The target was a DUF1149 family protein from Enterococcus. Its binding site combined a strand available for backbone pairing, an adjoining sheet surface, and a hydrophobic patch where strands met helices.

Target sequence: MNIERYKPKVNSFHYDAKEEYEEYENSFKIHITPLRISYPAEQDNSSTLGIRLDFNMIFDEFVISGSLGQVNLFKDRRIESQDDLTKEELDELLMPLFLLVKRLTYEVSEIALDEPGVTVQFDQLNQKAMVNEEEGEM

Starting minibinder, 67 residues: SEEEWKAIFDDDNPDAWSVEVTFDEDGKPKFASDFKDGKARVLSDNVSEKFVKHIVDIVRDFFKSLQ

Here is the predicted structure of the unmutated complex.
């Protein structure tokens, strides 16, 4: 399971203050696109997939939305249908984009609010006790 | 490449396998935890139930981390 990930593209990113008259709904749209052009011009053993993540995330005072993309290369696998992808492979394809969303959300909210940014608690929930651990002991 | 980005960001690409997952403002799925309850929308033709279930699970795990 060897996936080479190329540099992601931020197609759009929006930070918007909430409006009372607008309705908001958290959503994530996932698009996986088989790309016919091998990169580099490769033989039959590889597959190139385009991954697109569209997101709309609702926070207390603002909404974060946008669209990200990334090209992924499976070096020794032909992916001809969605059923050729395991759950683990799908997770590996999506995780970098979710992490990018998390980072953008933190950085942009920190700047926009002039406060410590909103933290998306992806893996940090499992590390929260360690991060919040004080040097003092009982 | 430019051609790859066009294919990726084309809303009407028939080759794409597309799923949308939505949640209410509290971050909870609306009445469903998976594909058959209608909380995941299949946005393209020829998307299998297995694929949708995997995508829903991955997004749900990520969305839980937002809370």
């Amino acid at each position: 399971m060897n996936i080479e990930r190329y540099k992601p593209k931020v197609n759009s990113f929006h930070y918007d203050a909430k409006e009372e008259y607008e309705e908001y709904e958290n959503s994530f749209k996932i698009h996986i696109t088989p790309l016919r052009i091998s990169y580099p011009a490769e033989q039959d053993n590889s597959s190139t997939l385009g991954i697109r993540l569209d997101f709309n995330m609702i926070f207390d005072e603002f909404v974060i939305s946008g669209s990200l993309g990334q090209v992924n290369l499976f070096k020794d696998r032909r992916i001809e249908s969605q059923d050729d992808l395991t759950k683990e492979e799908l997770d590996e394809l999506l995780m970098p984009l979710f992490l990018l969303v998390k980072r953008l959300t933190y950085e942009v909210s920190e700047i926009a609010l002039d406060e410590p940014g909103v933290t998306v608690q992806f893996d940090q929930l499992n590390q929260k006790a360690m991060v919040n651990e004080e040097e003092g002991e009982m | 490449s430019e051609e790859e980005w066009k294919a990726i960001f084309d809303d009407d690409n028939p080759d794409a396998w597309s799923v949308e997952v939505t949640f209410d403002e509290d971050g909870k799925p609306k009445f469903a935890s998976d594909f058959k309850d209608g909380k995941a929308r299949v946005l393209s033709d020829n998307v299998s139930e297995k694929f949708v279930k995997h995508i829903v699970d991955i997004v749900r795990d990520f969305f839980k981390s937002l809370q």

The binder's first strand paired with target residues 26 to 32. Its first helix lay against the sheet around target G69, and its second ran along target L90, L94 and F28. Below, target residues are labelled as such, singly or in a series; all others are the binder's.

All structures and binding outcomes here were computed predictions, not measurements. Each trial added mutations to the working design, the best found so far.

## Trial 1

K28N, L43P and F63H were tried together. K28 had no steady contact, L43 touched target K29, and F63, in the second helix, met target N26 and F28. Predicted recognition was about equal to that of the starting design, which was kept. P43 lost its contact, while H63 retained both partners and hydrogen-bonded to target N26, suggesting room for a polar group.

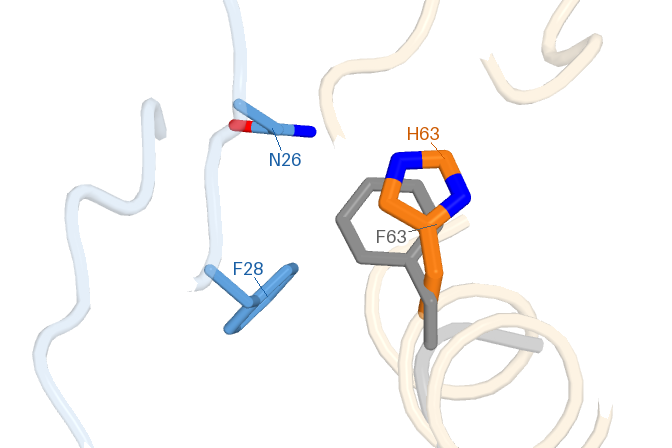
F63H beside target N26 and F28, with the old side chain gray, the new one orange and target residues blue. These views use one predicted model apiece and draw its polar contacts as dashes; the text goes by what most predictions agree on, which may be fewer bonds.

## Trial 2

W5Y came with E25D, V47P and S65N. In the first helix, W5 covered target K9, G69, Q70 and V71; in the second, S65 met target Q121 and F122. Modelled binding was essentially unaffected, and nothing was adopted. Y5 kept the packing and added hydrogen bonds to the target backbone, but losses elsewhere may have offset them.

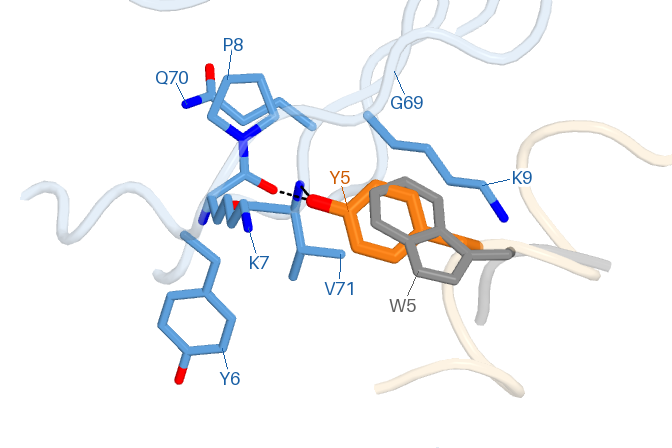
W5Y with target K7, K9, G69, Q70 and V71.

## Trial 3

W17F and V21Y altered the pairing strand, alongside S48Y and H54Y. W17 nestled among target I32, P34 and Q82, V21 paired with target F28, S48 bonded to target D83, and H54 touched target K87 and L90. The predicted change in binding was a large decrease, and the set was dropped. The variant could not be placed reliably, so no contacts explained the loss.

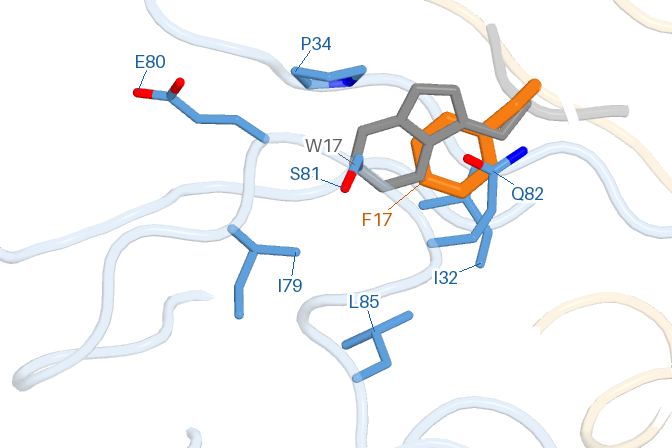
W17F with target I32, P34, I79 and Q82.

## Trial 4

S18I accompanied E3D, F31Y and V47I. On the pairing strand, S18 hydrogen-bonded to target H31; the others had little or no contact. The prediction was for stronger binding, and all four entered the working design. I18 lay against target K29 and H31. A β-branched side chain suits a strand and could cover lysine's hydrocarbon stem, although its contribution was not isolated.

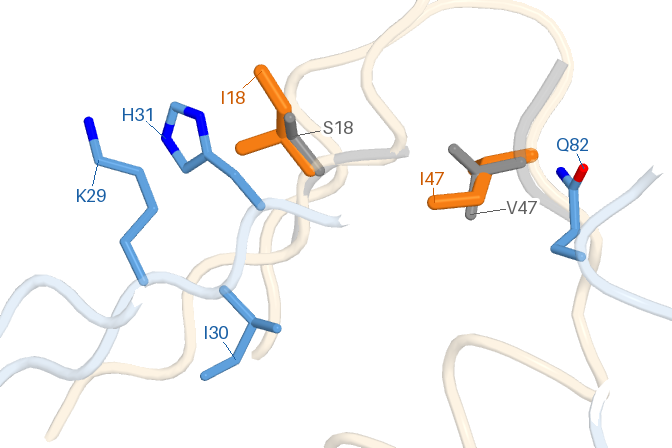
S18I and V47I with target K29, H31 and Q82.

## Trial 5

Next came T22G, N46D and F63N. T22 touched target E25 and S27, loop residue N46 had a backbone hydrogen bond with target Q82, and F63 met target N26 and F28. Computed recognition roughly matched that of the working design, which stayed. N63 hydrogen-bonded to target N26, perhaps balancing the contacts that faded at positions 22 and 46.

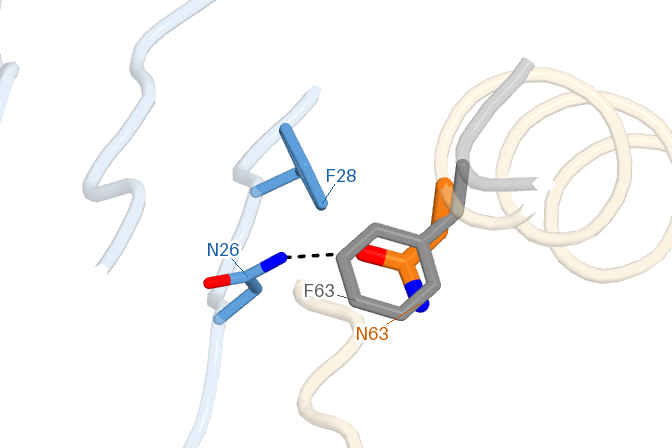
F63N with target N26 and F28.

## Trial 6

W5S removed the ring covering target K9, G69, Q70 and V71, while N13Q and P29M changed loop residues with little or no contact. Predicted binding was about the same, so none was kept. S5 only grazed the target, and Q13 hydrogen-bonded to target H31. Either the tryptophan mattered less than its size suggested, or new contacts compensated.

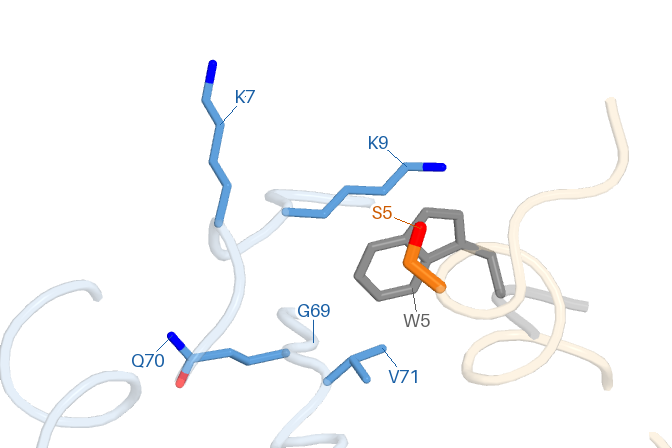
W5S with target K9, G69, Q70 and V71.

## Trial 7

T22G, N46D and F63N returned with H54Y, at a second-helix position touching target K87 and L90. The computed change in binding was negligible, and the working design stood. Y54 kept both partners and reached target T86. Comparison with trial 5 suggested that the larger ring was tolerated but added little.

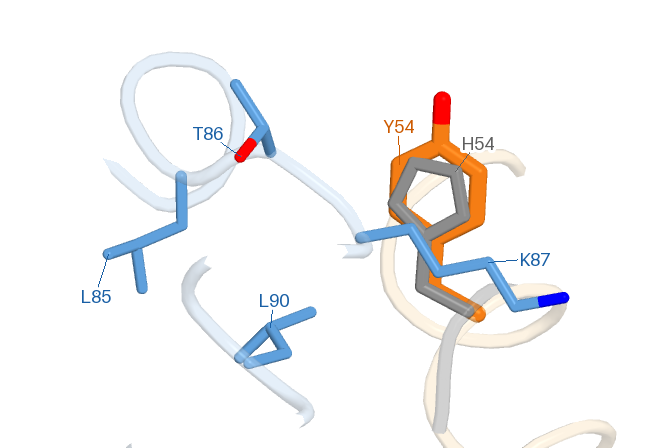
H54Y with target T86, K87 and L90.

## Trial 8

D11H, V19W, S48K and F62Q were combined. D11 formed a salt bridge with target R52, V19 paired with target I30, S48 bonded to target D83, and F62 sat among target F28, F98, V101 and K102. On this prediction, binding would be much weaker, and the variant was discarded. W19 kept its pairing, but the salt bridge and position 48's bond vanished, and Q62 touched only target F122. Removing a ring from the hydrophobic patch plausibly contributed.

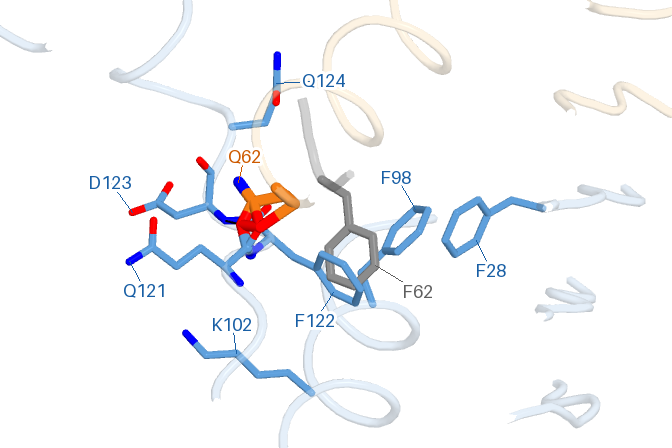
F62Q with target F28, F98, K102 and F122.

## Trial 9

F9V came with D15S, N46L and V59M. First-helix F9 spanned target N11, R52 and S67 to G69, N46 bonded to target Q82, and V59 touched target F28 and I30. Predicted recognition was poorer than in the working design, which remained. V9 packed only against target N11, though its backbone bond survived, and L46 lost contact. Valine was probably too short to cover this sheet surface.

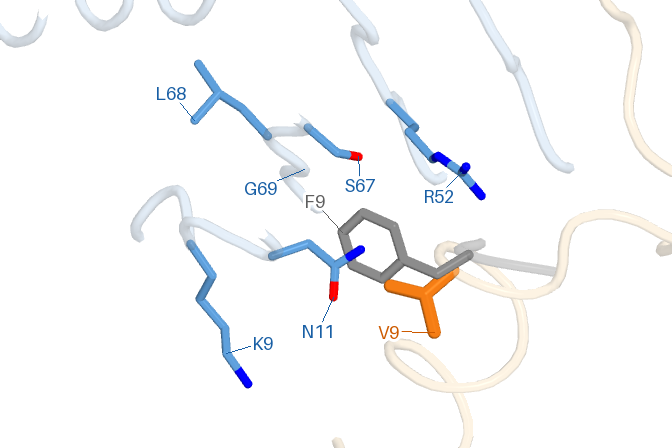
F9V with target N11, R52, S67, L68 and G69.

## Trial 10

D15E, F23W and S65N followed. D15 grazed the target, F23 ended the pairing strand against target N26 and F28, and S65 bonded to target K102 and Q121. Modelled binding hardly changed, and the mutations were left behind. The binder shifted, with W23 keeping its pairing and adding target S27 while N65 lost contact, possibly an even trade.

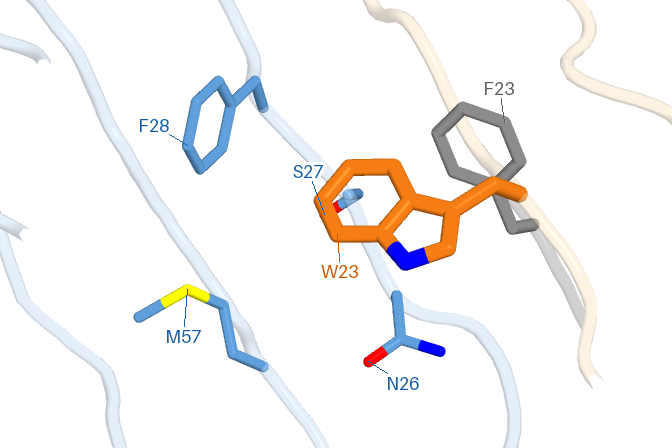
F23W with target N26, S27 and F28.

## Trial 11

E25D and D34A joined N46D and F63N. Loop residue E25 formed a salt bridge with target K18, D34 had no steady partner, N46 bonded to target Q82, and F63 met target N26 and F28. The predicted change in binding was an increase, and all four were carried forward. N63 hydrogen-bonded to target N26; the other three made no steady contact. N46D and F63N had brought no gain alongside T22G, so keeping T22 or adding the other mutations may have mattered. The contacts did not settle which.

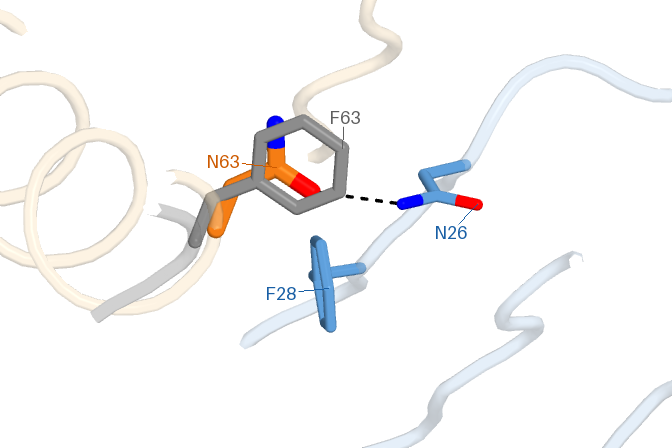
F63N beside target N26 and F28.

## Trial 12

The mutations were W5N, N13Y, W17N and V19I. W5 covered the target sheet, N13 grazed target T33, V19 paired with target I30, and W17 reached target I32, P34, I79 to Q82 and L85. Binding was expected to be far weaker, and the set was rejected. In a shifted pose, positions 17 and 19 stayed paired, but N17 packed only against target Q82, and N5 only against target K9. Since W5S had been tolerated, losing W17 seemed the likelier cause.

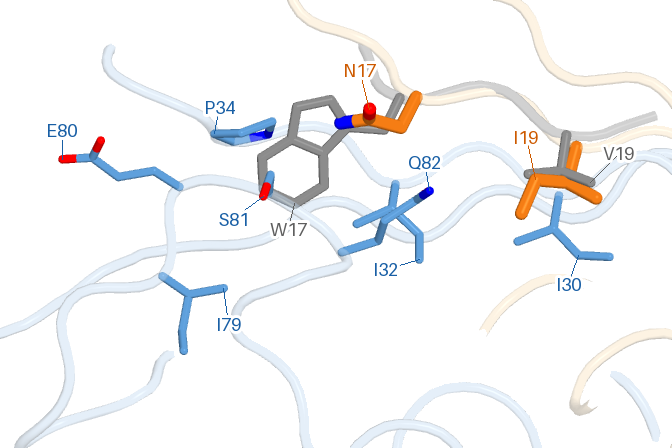
W17N and V19I with target I30, I32, P34 and Q82.

## Trial 13

F9Y accompanied D15K, I18L and L66R. F9 covered the sheet around target G69, I18 touched target K29 and H31, and second-helix L66 met target M57. Computed recognition was far poorer than in the working design, which was retained. Y9 hydrogen-bonded to target S67 but left target K9, L68 and G69, while R66 lost contact. Both nonpolar contacts may have suffered from the added polarity.

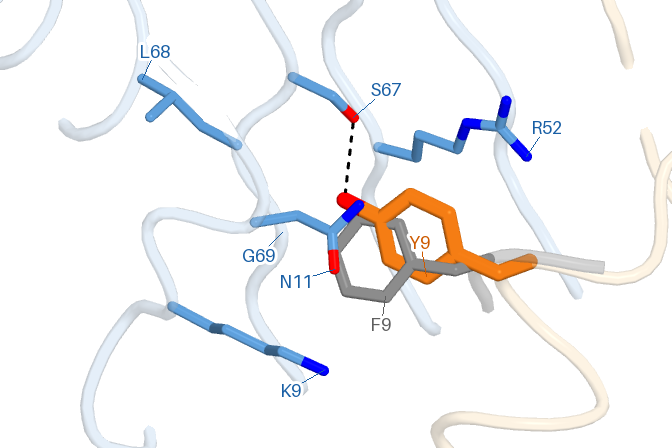
F9Y with target N11, R52, S67 and G69.

## Trial 14

I8L, I18L, N63Q and S65Y were tested. First-helix I8 met target G50 and R52, I18 touched target K29 and H31, and N63 and S65 bonded to target N26 and K102 respectively. Predicted binding suffered greatly, so none was adopted. L18 kept its partners and L8 packed more widely, but positions 8, 9, 63 and 65 lost hydrogen bonds. Even conservative replacements may have upset the geometry.

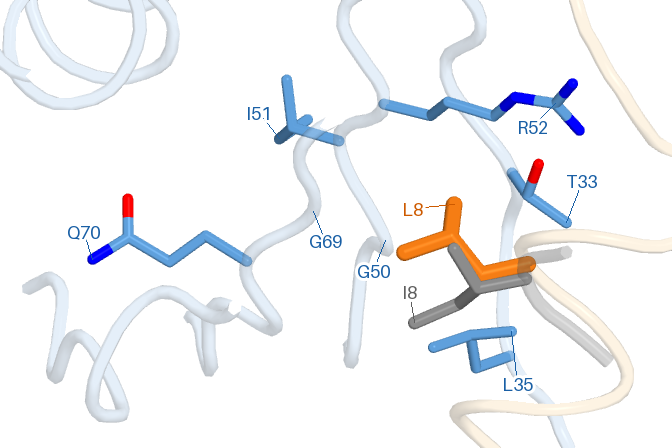
I8L with target G50, I51, R52 and G69.

## Trial 15

V19Y, D57W and F62L came together. V19 paired with target I30, D57 grazed target K87, and F62 filled the patch around target F28, M57 and F98. The modelled change in binding was a steep decrease, and the working design stayed. Y19 bonded to target Q82 and W57 reached target Q124, but L62 touched only target F28 and V120. As with glutamine, leucine probably could not replace the ring's broad surface.

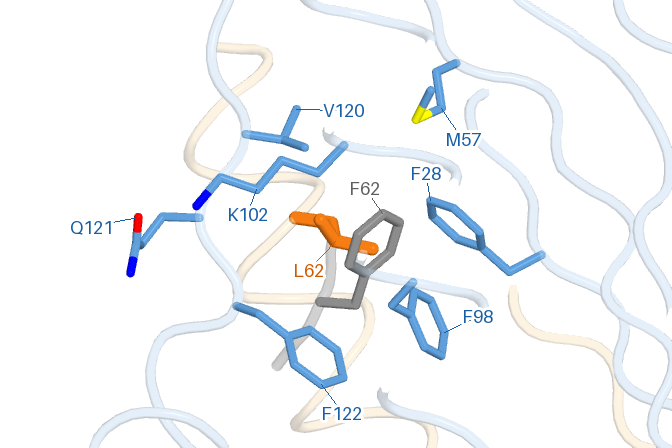
F62L with target F28, M57, F98 and V120.

## Trial 16

E4W, I8Q and F23Y were next. E4 touched target L35 and V71, I8 met target G50 and R52, and F23 paired with target N26. On this prediction, binding would be weaker, and the variant was set aside. W4 kept its partners, but the binder shifted and positions 8 and 23 lost their backbone hydrogen bonds, a possible source of the decline.

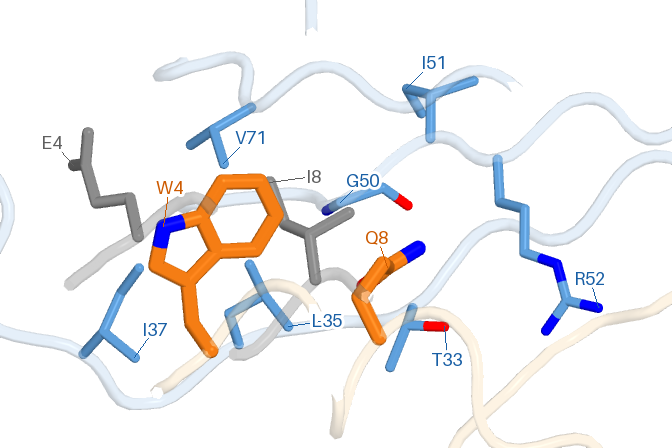
I8Q and E4W with target L35, G50, R52 and V71.

## Trial 17

I8M was combined with D57W and I58Q. I8 met target G50 and R52, D57 grazed target K87, and second-helix I58 rested against target K87, L90, D91 and L94. Predicted recognition fell far below that of the working design, which held. M8 spread toward target L35 and Q70, W57 and Q58 reached target D123, and I55 left target L90. Polar glutamine may have drawn the helix from its hydrophobic seat.

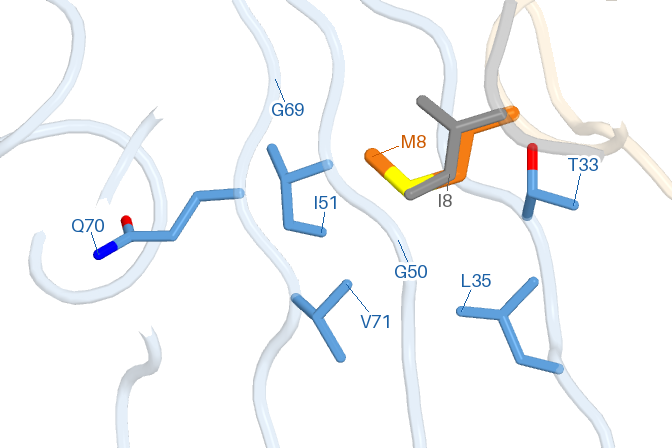
I8M with target L35, G50, G69 and Q70.

## Trial 18

E4V, F51E and D61M altered both helices. E4 touched target L35 and V71, F51 lay against target I32, Q82 and L90, and D61 had no steady partner. Modelled binding improved, and all three joined the working design. V4 reached target I37 and M61 met target L125, while E51 sat near the like-charged target D83. K36 gained a salt bridge with that aspartate, and H54 hydrogen-bonded to target K87 and D91. Together, these gains may have outweighed the repulsion and lost packing.

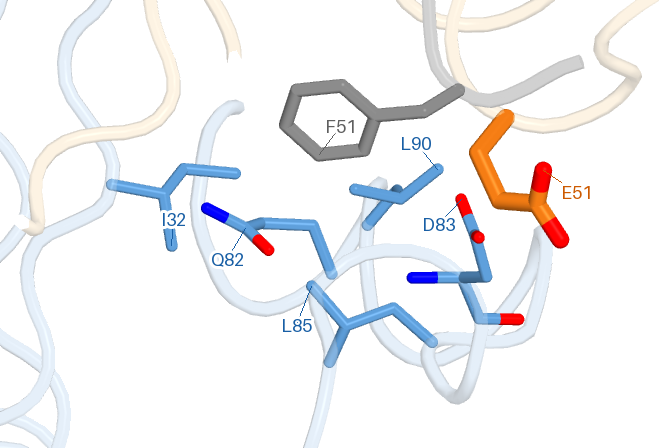
F51E with target I32, Q82, D83 and L90.

## Trial 19

D10I, K30G, E51Y and I55R were tried. D10 grazed target R52, K30 formed a salt bridge with target E25, E51 touched target D83, and I55 met target L90 and L94. The predicted change in binding was a large decrease, and nothing was kept. No dependable bound structure emerged, so the cost of placing arginine against leucines, or of removing the salt bridge, remained conjecture.

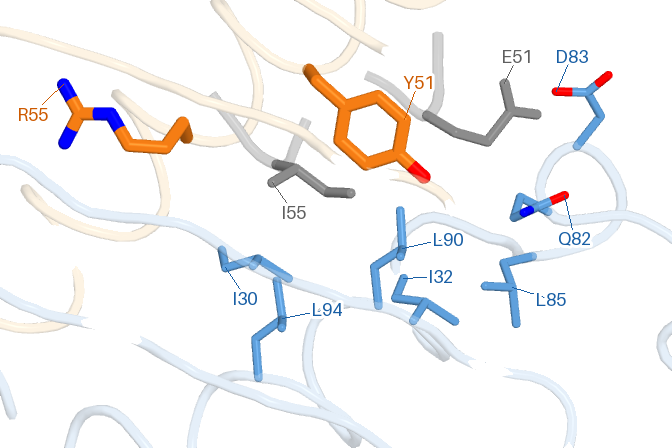
E51Y and I55R, laid onto the earlier design's pose, with target D83, L90 and L94.

## What the predictions favored

The best design combined the mutations of trials 4, 11 and 18. It was predicted to bind far better than the start, with a confidently modelled interface.

Final sequence: SEDVWKAIFDDDNPDAWIVEVTFDDDGKPKYASAFKDGKARVLSDDISEKEVKHIVDIVRMFNKSLQ

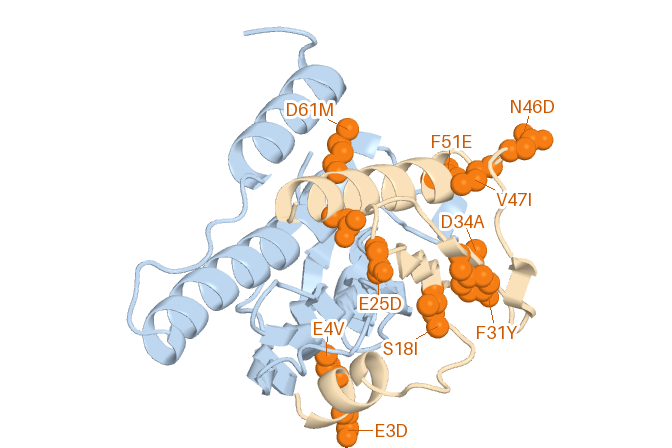
The whole final complex, with the target pale blue, the binder pale orange and side chains that differ from the start as orange spheres.

The predictions favored a binder strand whose positions 17, 19, 21 and 23 paired with the backbone of target I32, I30, F28 and N26, carrying a large ring at W17 and a β-branched side chain at I18. On the first helix, they favored nonpolar I8 and F9 against the sheet, whereas position 5 accepted tyrosine or serine. On the second, they favored aliphatic I55 and I58 and aromatic F62 against the hydrophobic patch, with M61 and L66 extending the cover. Polar partners suited the rim: N63 with target N26, H54 with target D91, and D11, K30 and K36 opposite complementary charges.

Because mutations came in groups, these preferences remained inferences. The predictions argued against shrinking F9, W17 or F62, adding polarity at positions 8, 9, 55, 58 or 66, and breaking the strand pairing. They also disfavored changes that pulled I55 away from target L90, even when new contacts appeared elsewhere.